# Designing a minibinder against a peptidase M48 domain-containing protein

The target is a peptidase M48 domain-containing protein from an Acidobacteriota bacterium.

Target sequence: MAAVMWVYWLLFGHFIPCQNYPDNHQIQLGRIRLIVDEFRTRVGIEERIDVAIVPDDRRLVSVCRSKDDKGVFLLSFDADFLSALDREELCAAVAHEFGHIWIFTHRPYLQTEALANRKALVLVSEQSLEKVYVKVSEFGGKQHDLSTIRAEGQERSHSRAALSPKGR

Starting binder: MTEEEFEQLLESLKDNWPESGFKSAAEAFADIKEFLEDLGIRLSPEQIGQLRAFIKRLAKASQ

Co-folded model of the target and the binder:
Amino acid sequence: MAAVMWVYWLLFGHFIPCQNYPDNHQIQLGRIRLIVDEFRTRVGIEERIDVAIVPDDRRLVSVCRSKDDKGVFLLSFDADFLSALDREELCAAVAHEFGHIWIFTHRPYLQTEALANRKALVLVSEQSLEKVYVKVSEFGGKQHDLSTIRAEGQERSHSRAALSPKGR
Amino acid sequence: MTEEEFEQLLESLKDNWPESGFKSAAEAFADIKEFLEDLGIRLSPEQIGQLRAFIKRLAKASQ
């Protein structure tokens, strides 16, 4: 048994070039894109949604609409934050941002965190949303509750550690 | 809808009014009502009255 596994290790170790392994970002991008595609079908969003994983983004997760092409959204994840999410939390984070995307595409464009979360509840459970908000608080070192997050309704659709919770 | 959420909704409506391009207060109320229904939000009769009055003020001010 051990000798056979050793031979396989030698053969496969030498024949598996490192460049054939996708990096961690490509696998995570693929996972996020699958979630996005499911959610866009369920809420009827036709706009293009590009996904990016970026280093050191204090917003943790955010979405914006392109100034040059209003048919394009960019969904961005902080790399470290993304690595800390389980699947339930990832789905909830994407669903929250989908709430903002839906609002961006529906007159009268009433962007608040509370309304984004109300739309997200079409896609994921309240427990999943609460779980991801706890993760945001733990990642940034501060507790956030749903009412505090709702009060931040003029910000872009993102969850982040509170750098200045006292102002809101 | 809670009073805090309703206040945030009214403020967001004010901020987004020019971009929305409503032709009349009636059009705005119908659109906003449909928007809230799509989100599963119900307003109290008092909140509906407050919303109507707020929309009329925004429509008048934007002339």
């Amino acid at each position: 048994m051990a000798a056979v596994m050793w031979v396989y290790w030698l053969l496969f170790g030498h024949f598996i070039p490192c460049q054939n392994y996708p990096d961690n970002h490509q696998i995570q991008l693929g996972r996020i894109r699958l979630i996005v595609d499911e959610f866009r079908t369920r809420v009827g969003i036709e706009e293009r949604i590009d996904v990016a994983i970026v280093p050191d983004d204090r917003r943790l997760v955010s979405v914006c609409r392109s100034k040059d092409d209003k048919g394009v959204f960019l969904l961005s994840f902080d790399a470290d934050f993304l690595s800390a999410l389980d699947r339930e939390e990832l789905c909830a984070a994407v669903a929250h941002e989908f709430g903002h995307i839906w609002i961006f595409t529906h007159r009268p464009y009433l962007q608040t965190e509370a309304l984004a979360n109300r739309k997200a509840l079409v896609l994921v459970s309240e427990q999943s949303l609460e779980k991801v908000y706890v993760k945001v608080s733990e990642f940034g070192g501060k507790q956030h509750d749903l009412s505090t997050i709702r009060a931040e309704g003029q910000e872009r659709s993102h969850s982040r550690a509170a750098l200045s919770p006292k102002g809101r | 809808m809670t009073e805090e959420e309703f206040e945030q909704l009214l403020e967001s409506l004010k901020d987004n009014w020019p971009e929305s391009g409503f032709k009349s207060a009636a059009e705005a109320f119908a659109d906003i009502k449909e928007f809230l229904e799509d989100l599963g939000i119900r307003l109290s009769p008092e909140q509906i009255g407050q919303l109507r009055a707020f929309i009329k003020r925004l429509a008048k001010a934007s002339q």

Every structure here is generated by a model, and every effect on binding is predicted from those structures rather than measured.

## Trial 1: E to Q at position 19

What happens when the binder loses a charge through E to Q at position 19? Predicted affinity is essentially unchanged. In the first helix, binder E19 only grazes target Y109, and Q19 does the same, so the charge appears to matter little. The starting design remains the incumbent, the best design so far.

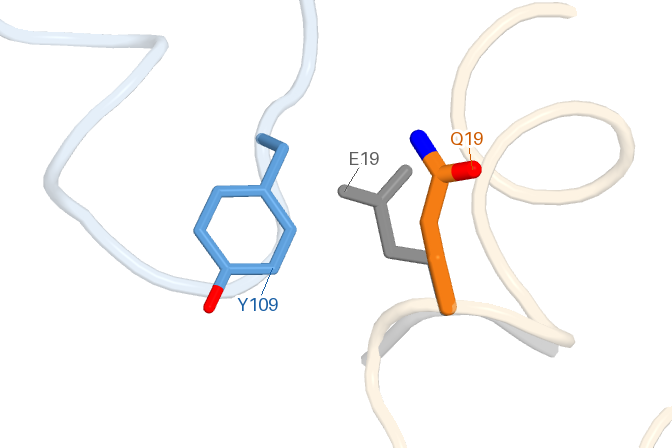
E to Q at binder position 19 beside target Y109, with the old side chain gray, the new one orange and the target blue. Dashes in these pictures mark polar contacts in a single prediction; a bond that most other predictions lack is treated as absent in the text.

## Trial 2: F to A at position 35

How does the binder's second helix respond to F to A at position 35? Predicted affinity falls sharply, and the incumbent stays. Binder F35 nestles against target W102, I103, H106, P108 and L110, whereas the alanine variant cannot be placed reliably on the target. A methyl group probably leaves too much of this largely nonpolar surface uncovered.

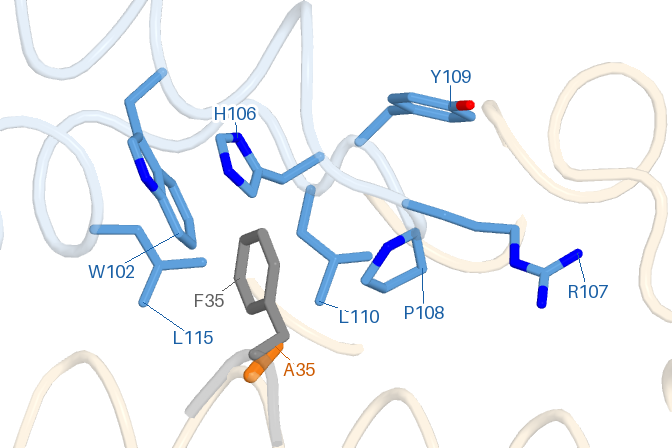
F to A at binder position 35, with target residues including W102, H106, P108 and L110.

## Trial 3: E to I at position 27

What does E to I at position 27, in the same helix, do? It is predicted to weaken binding greatly and is dropped. Binder E27 forms a salt bridge with target R107, while I27 finds no lasting partner. The hydrogen bond from the backbone of binder S20 to that arginine also disappears, suggesting that the acid helps hold it in place.

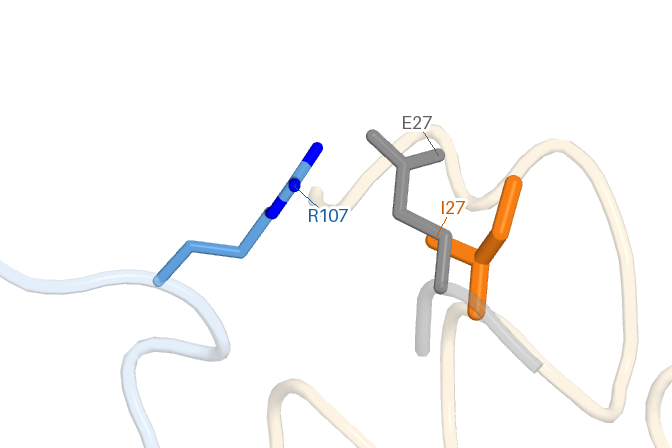
E to I at binder position 27, shown with target R107.

## Trial 4: S to A at position 12

What follows from removing a hydroxyl in the first helix, with S to A at position 12? Predicted affinity rises, and this variant becomes the incumbent. Binder S12 rests on target L110 and hydrogen-bonds to the backbone of target Q111; A12 keeps only the packing. Alanine favors helices and suits a leucine neighbor, which may outweigh the lost bond.

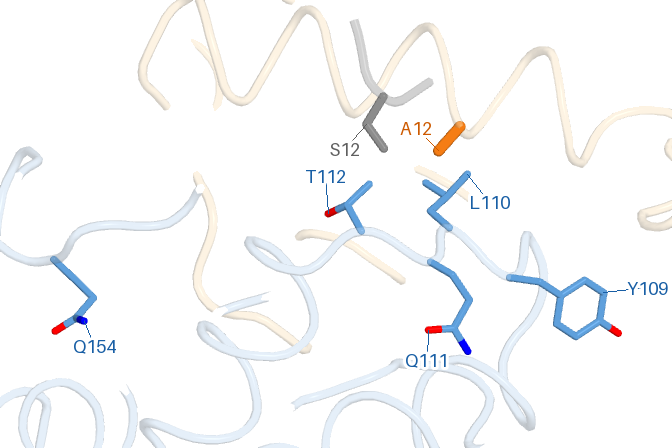
S to A at binder position 12, with target Y109, L110, Q111 and T112.

## Trial 5: F to H at position 35

How does a different ring fare, with F to H at position 35? Predicted affinity falls steeply, so F35 stays. Binder H35 still touches target W102 and P108, and it adds packing and a hydrogen bond at target R107, the latter to the backbone. However, it gives up target I103, H106 and L110, and binder E5 loses its salt bridge to target R118. A smaller, more polar ring seems a poor match for this surface.

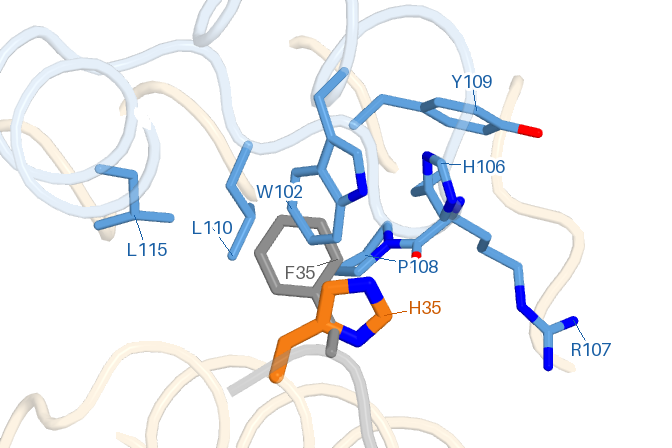
F to H at binder position 35, with target W102, H106, R107, P108 and L110.

## Trial 6: F to Y at position 22

Does adding a hydroxyl matter, through F to Y at position 22? Predicted affinity holds about level, and the incumbent is unchanged. From a binder loop, either ring lies against target R107 and P108. The shared aromatic ring probably does the work.

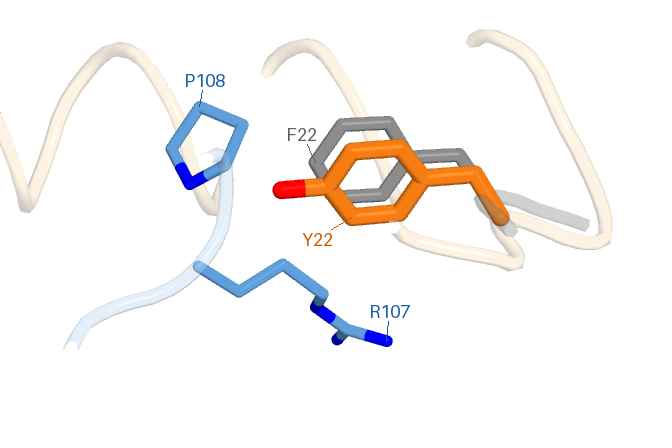
F to Y at binder position 22, beside target R107 and P108.

## Trial 7: I to V at position 32

What comes of trimming a side chain in the second helix, with I to V at position 32? The mutation is predicted to strengthen binding and joins A12 in the incumbent. Binder I32 presses on target P108, whereas V32 only brushes P108 and L110. Binder L13 now packs against target P108, as it does in the starting design, and binder E19 settles onto target Y109, although binder S20 loses its hydrogen bond to the target P108 backbone. The smaller residue may let its neighbors sit better.

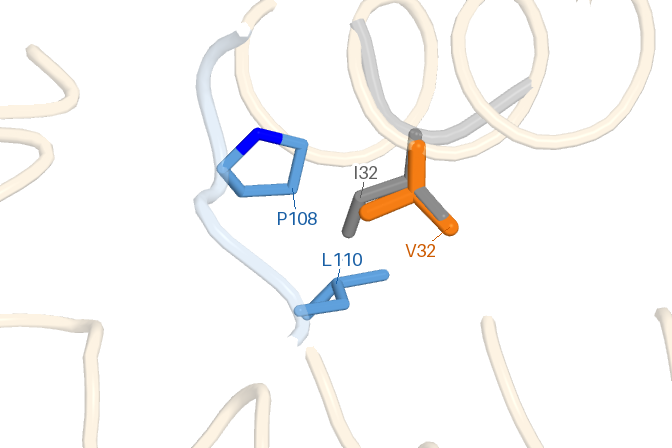
I to V at binder position 32 near target P108 and L110, with the old binder laid onto the new pose.

## Trial 8: E to R at position 27

What if a charge is reversed, with E to R at position 27? Binding is predicted to weaken greatly, and E27 is retained. The salt bridge to target R107 vanishes, and binder R27 makes no stable contact in its place. Since isoleucine also fares badly, the missing negative charge is the likely common cause.

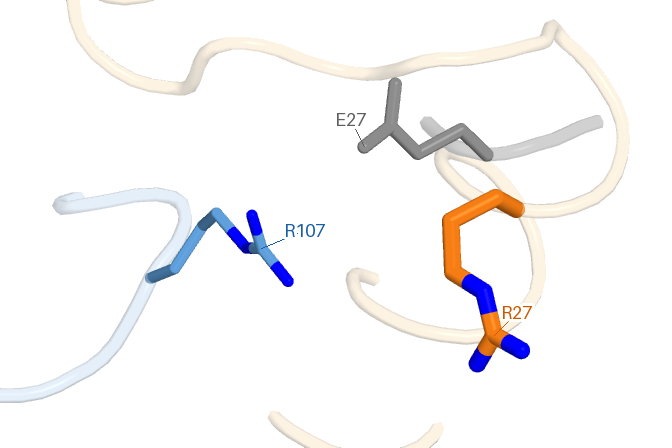
E to R at binder position 27, shown with target R107.

## Trial 9: E to F at position 19

Where does E to F at position 19 lead? It brings a large fall in predicted affinity and is set aside. In the incumbent, binder E19 lies against target Y109, but F19 hardly reaches that ring. Neighboring aromatic residues do not necessarily stack, though this small contact change does not explain so large a loss.

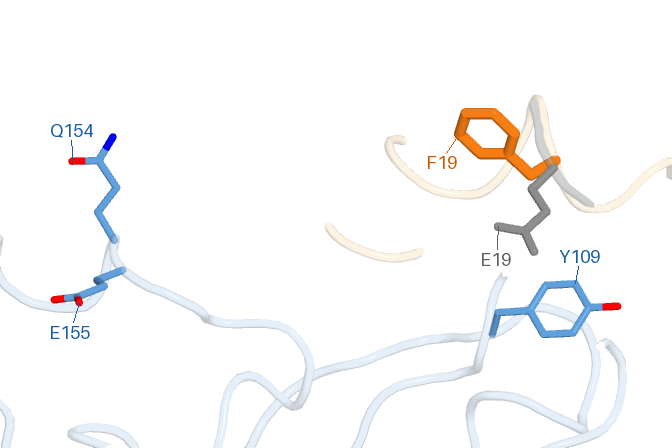
E to F at binder position 19, with target Y109, Q154 and E155.

## Trial 10: L to E at position 13

How does the first helix take L to E at position 13? Predicted affinity falls drastically, leaving the incumbent in place. Binder L13 sits against target P108 and L110, and with E13 no dependable bound arrangement emerges. Burying a carboxylate against proline and leucine would strip away its water without offering a polar partner, a plausible reason for the loss.

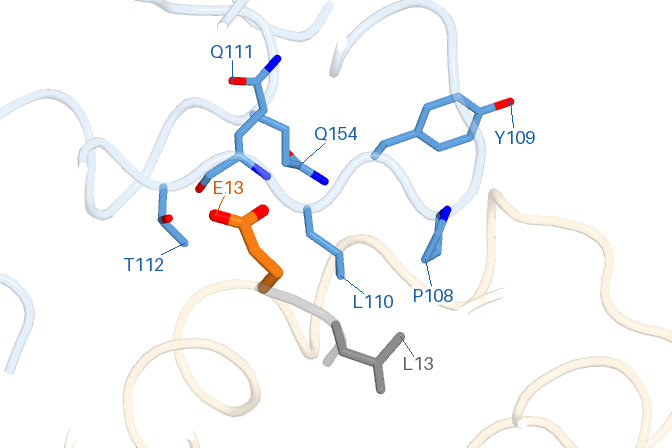
L to E at binder position 13 near target P108, Y109 and L110, with the variant laid onto the earlier design's pose.

## Trial 11: N to T at position 16

What about exchanging polar residues, with N to T at position 16? Predicted affinity scarcely moves, so N16 remains. Both binder residues reach from the first helix to touch target Y109. Asparagine hydrogen-bonds to the target backbone at Y109 and threonine at P108, so one bond may stand in for the other.

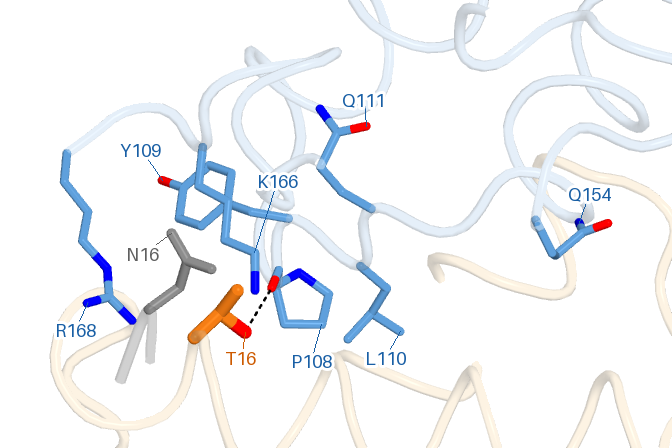
N to T at binder position 16, with target P108, Y109, L110 and Q111.

## Trial 12: A to F at position 12

What does added bulk do, with A to F at position 12? It is predicted to weaken binding severely, and A12 is kept. Binder F12 extends the contact from target L110 to P108 and Y109, but the whole binder shifts. Despite gains elsewhere, binder L13 leaves target L110, and binder N16 loses its bond to the target Y109 backbone. With alanine ahead of serine and far ahead of phenylalanine, this spot appears to suit something small and nonpolar.

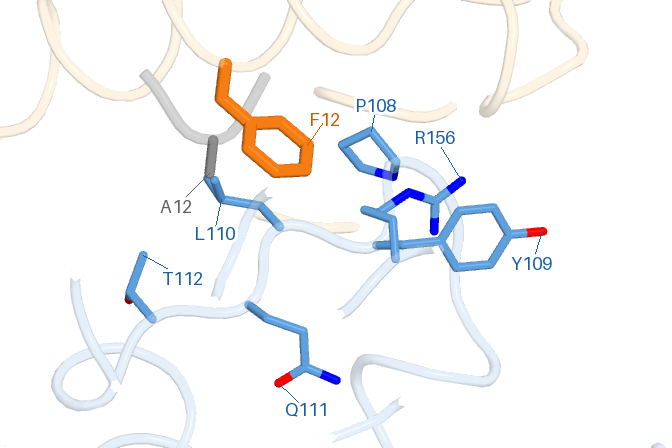
A to F at binder position 12, with target P108, Y109, L110 and Q111.

## Trial 13: Q to Y at position 8

Earlier in the first helix, what is the effect of Q to Y at position 8? Predicted affinity falls, and the mutation is not carried forward. Either residue leans on target T112. Elsewhere, binder E5 loses target A114, and binder N16 trades its packing and hydrogen bond at target Y109 for contact with target L110. The cost may lie in these indirect changes.

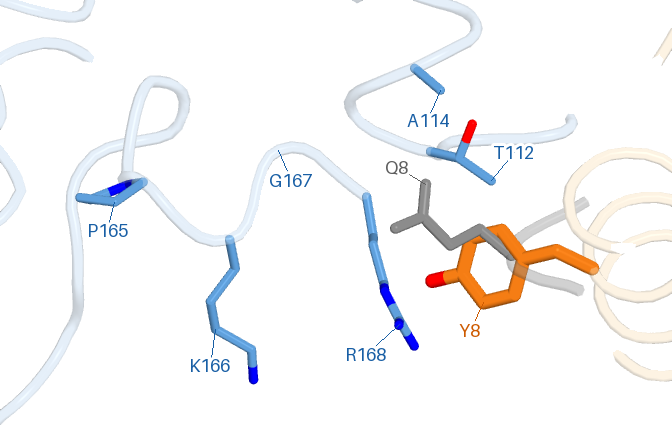
Q to Y at binder position 8, with target residues including T112, A114 and P165.

## Trial 14: F to A at position 35

With A12 and V32 now in the binder, what does F to A at position 35 do? Predicted affinity again falls sharply, and the incumbent stands. Of the broad target patch under binder F35, A35 only skims P108. The binder shifts, and its D38 and L39 both part from target W102. The phenyl ring thus seems to position the second helix as well as supply contacts of its own.

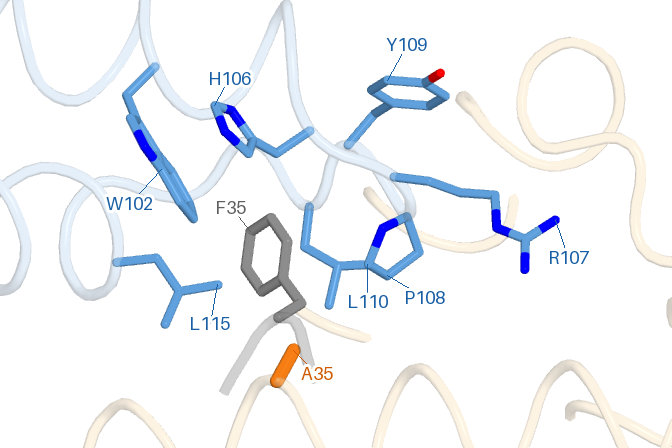
F to A at binder position 35, with target W102, P108, L110 and L115.

## Trial 15: V to R at position 32

How does a long, charged side chain fare, with V to R at position 32? The mutation is predicted to weaken binding greatly and is discarded. Binder R32 packs against target P108, which V32 only brushes, but it brings a positive charge close to target R107. Binder L9, L13 and E19 also lose their respective contacts with target L110, P108 and Y109. Repulsion and crowding probably both contribute.

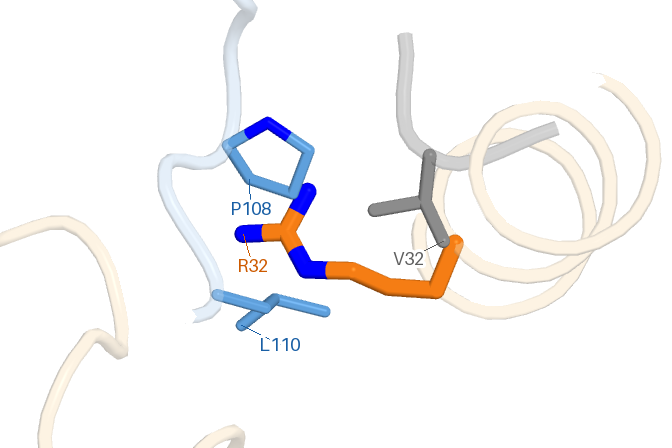
V to R at binder position 32, beside target P108 and L110.

## Trial 16: D to W at position 31

What happens next door, with D to W at position 31? Predicted affinity stays about the same, and the incumbent keeps D31. Its salt bridge to target R107 gives way to packing by the tryptophan, while the backbone of binder G21 gains a hydrogen bond to that arginine. Aromatic rings can pair well with arginine, so the new interactions may offset the lost charge pair.

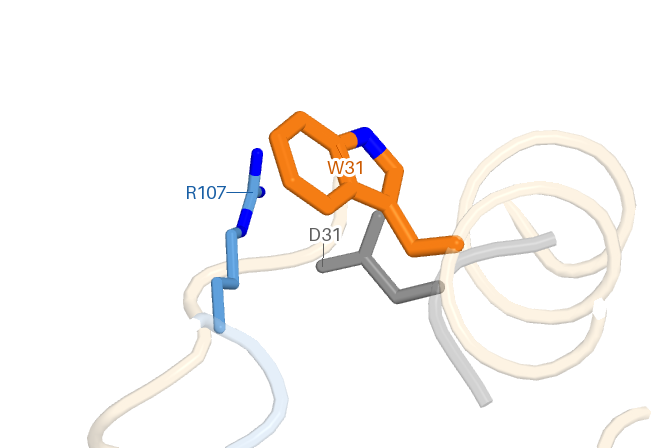
D to W at binder position 31, shown with target R107.

## Trial 17: L to F at position 9

What does a larger nonpolar residue bring to the first helix, with L to F at position 9? Binding is predicted to weaken, so L9 stays. Binder F9 keeps the contact with target L110 and adds target L115. Yet binder N16 and E19 stop packing against target Y109, and binder E5 leaves target A114. The ring may disturb the fit along the helix by more than the new contacts repay.

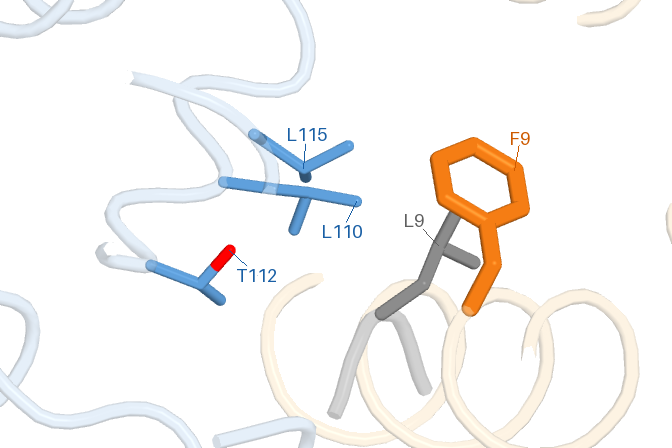
L to F at binder position 9, with target L110, T112 and L115.

## Trial 18: E to G at position 19

What if a side chain is removed altogether, with E to G at position 19? Predicted affinity falls, and E19 is kept. Binder G19 has no persistent contact with the target, whose Y109 now also loses packing from binder N16. The backbone bond from binder S20 to target R107 goes too. Glycine may loosen the end of the helix; taken with the glutamine and phenylalanine results, this suggests a preference for a long polar side chain.

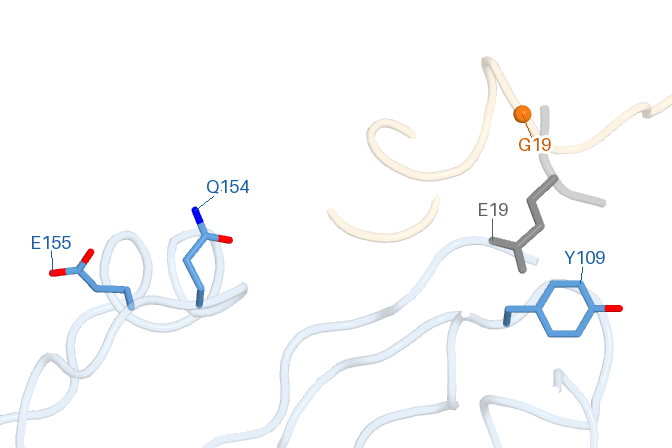
E to G at binder position 19, with target Y109, Q154 and E155.

## The final design: S to A at position 12 and I to V at position 32

The best design overall carries these two mutations, which together are predicted to strengthen binding greatly over the start. Its interface is modelled with confidence.

Final binder: MTEEEFEQLLEALKDNWPESGFKSAAEAFADVKEFLEDLGIRLSPEQIGQLRAFIKRLAKASQ

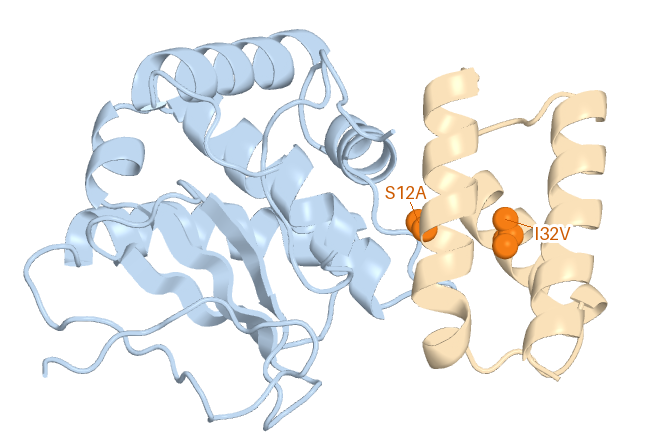
The whole final complex, with the target pale blue, the binder pale orange and the changed binder side chains, A12 and V32, as orange spheres.

## What does this target want from a binder?

The predictions favor a nonpolar face fitted around target P108 and L110. Binder F35 and L13 appear central, with a phenyl ring preferred at 35 and a hydrophobic side chain at 13. Around them, modest size does best: alanine at 12, valine at 32 and leucine rather than phenylalanine at 9.

Toward target R107, the predictions favor an acid at binder position 27, while position 31 accepts aspartate or tryptophan and position 22 either phenylalanine or tyrosine. Beside target Y109, they favor polar binder residues, with asparagine or threonine at 16 and glutamate or glutamine at 19. Binder E5, D38, L39 and I41 extend the interface onto the target's helices, but their preferences are untested.

For predicted affinity, the things to avoid in the binder are a smaller or more polar residue at 35, a negative charge at 13, loss of the acid at 27, arginine at 32, glycine at 19, and aromatic bulk at 8, 9, 12 or 19.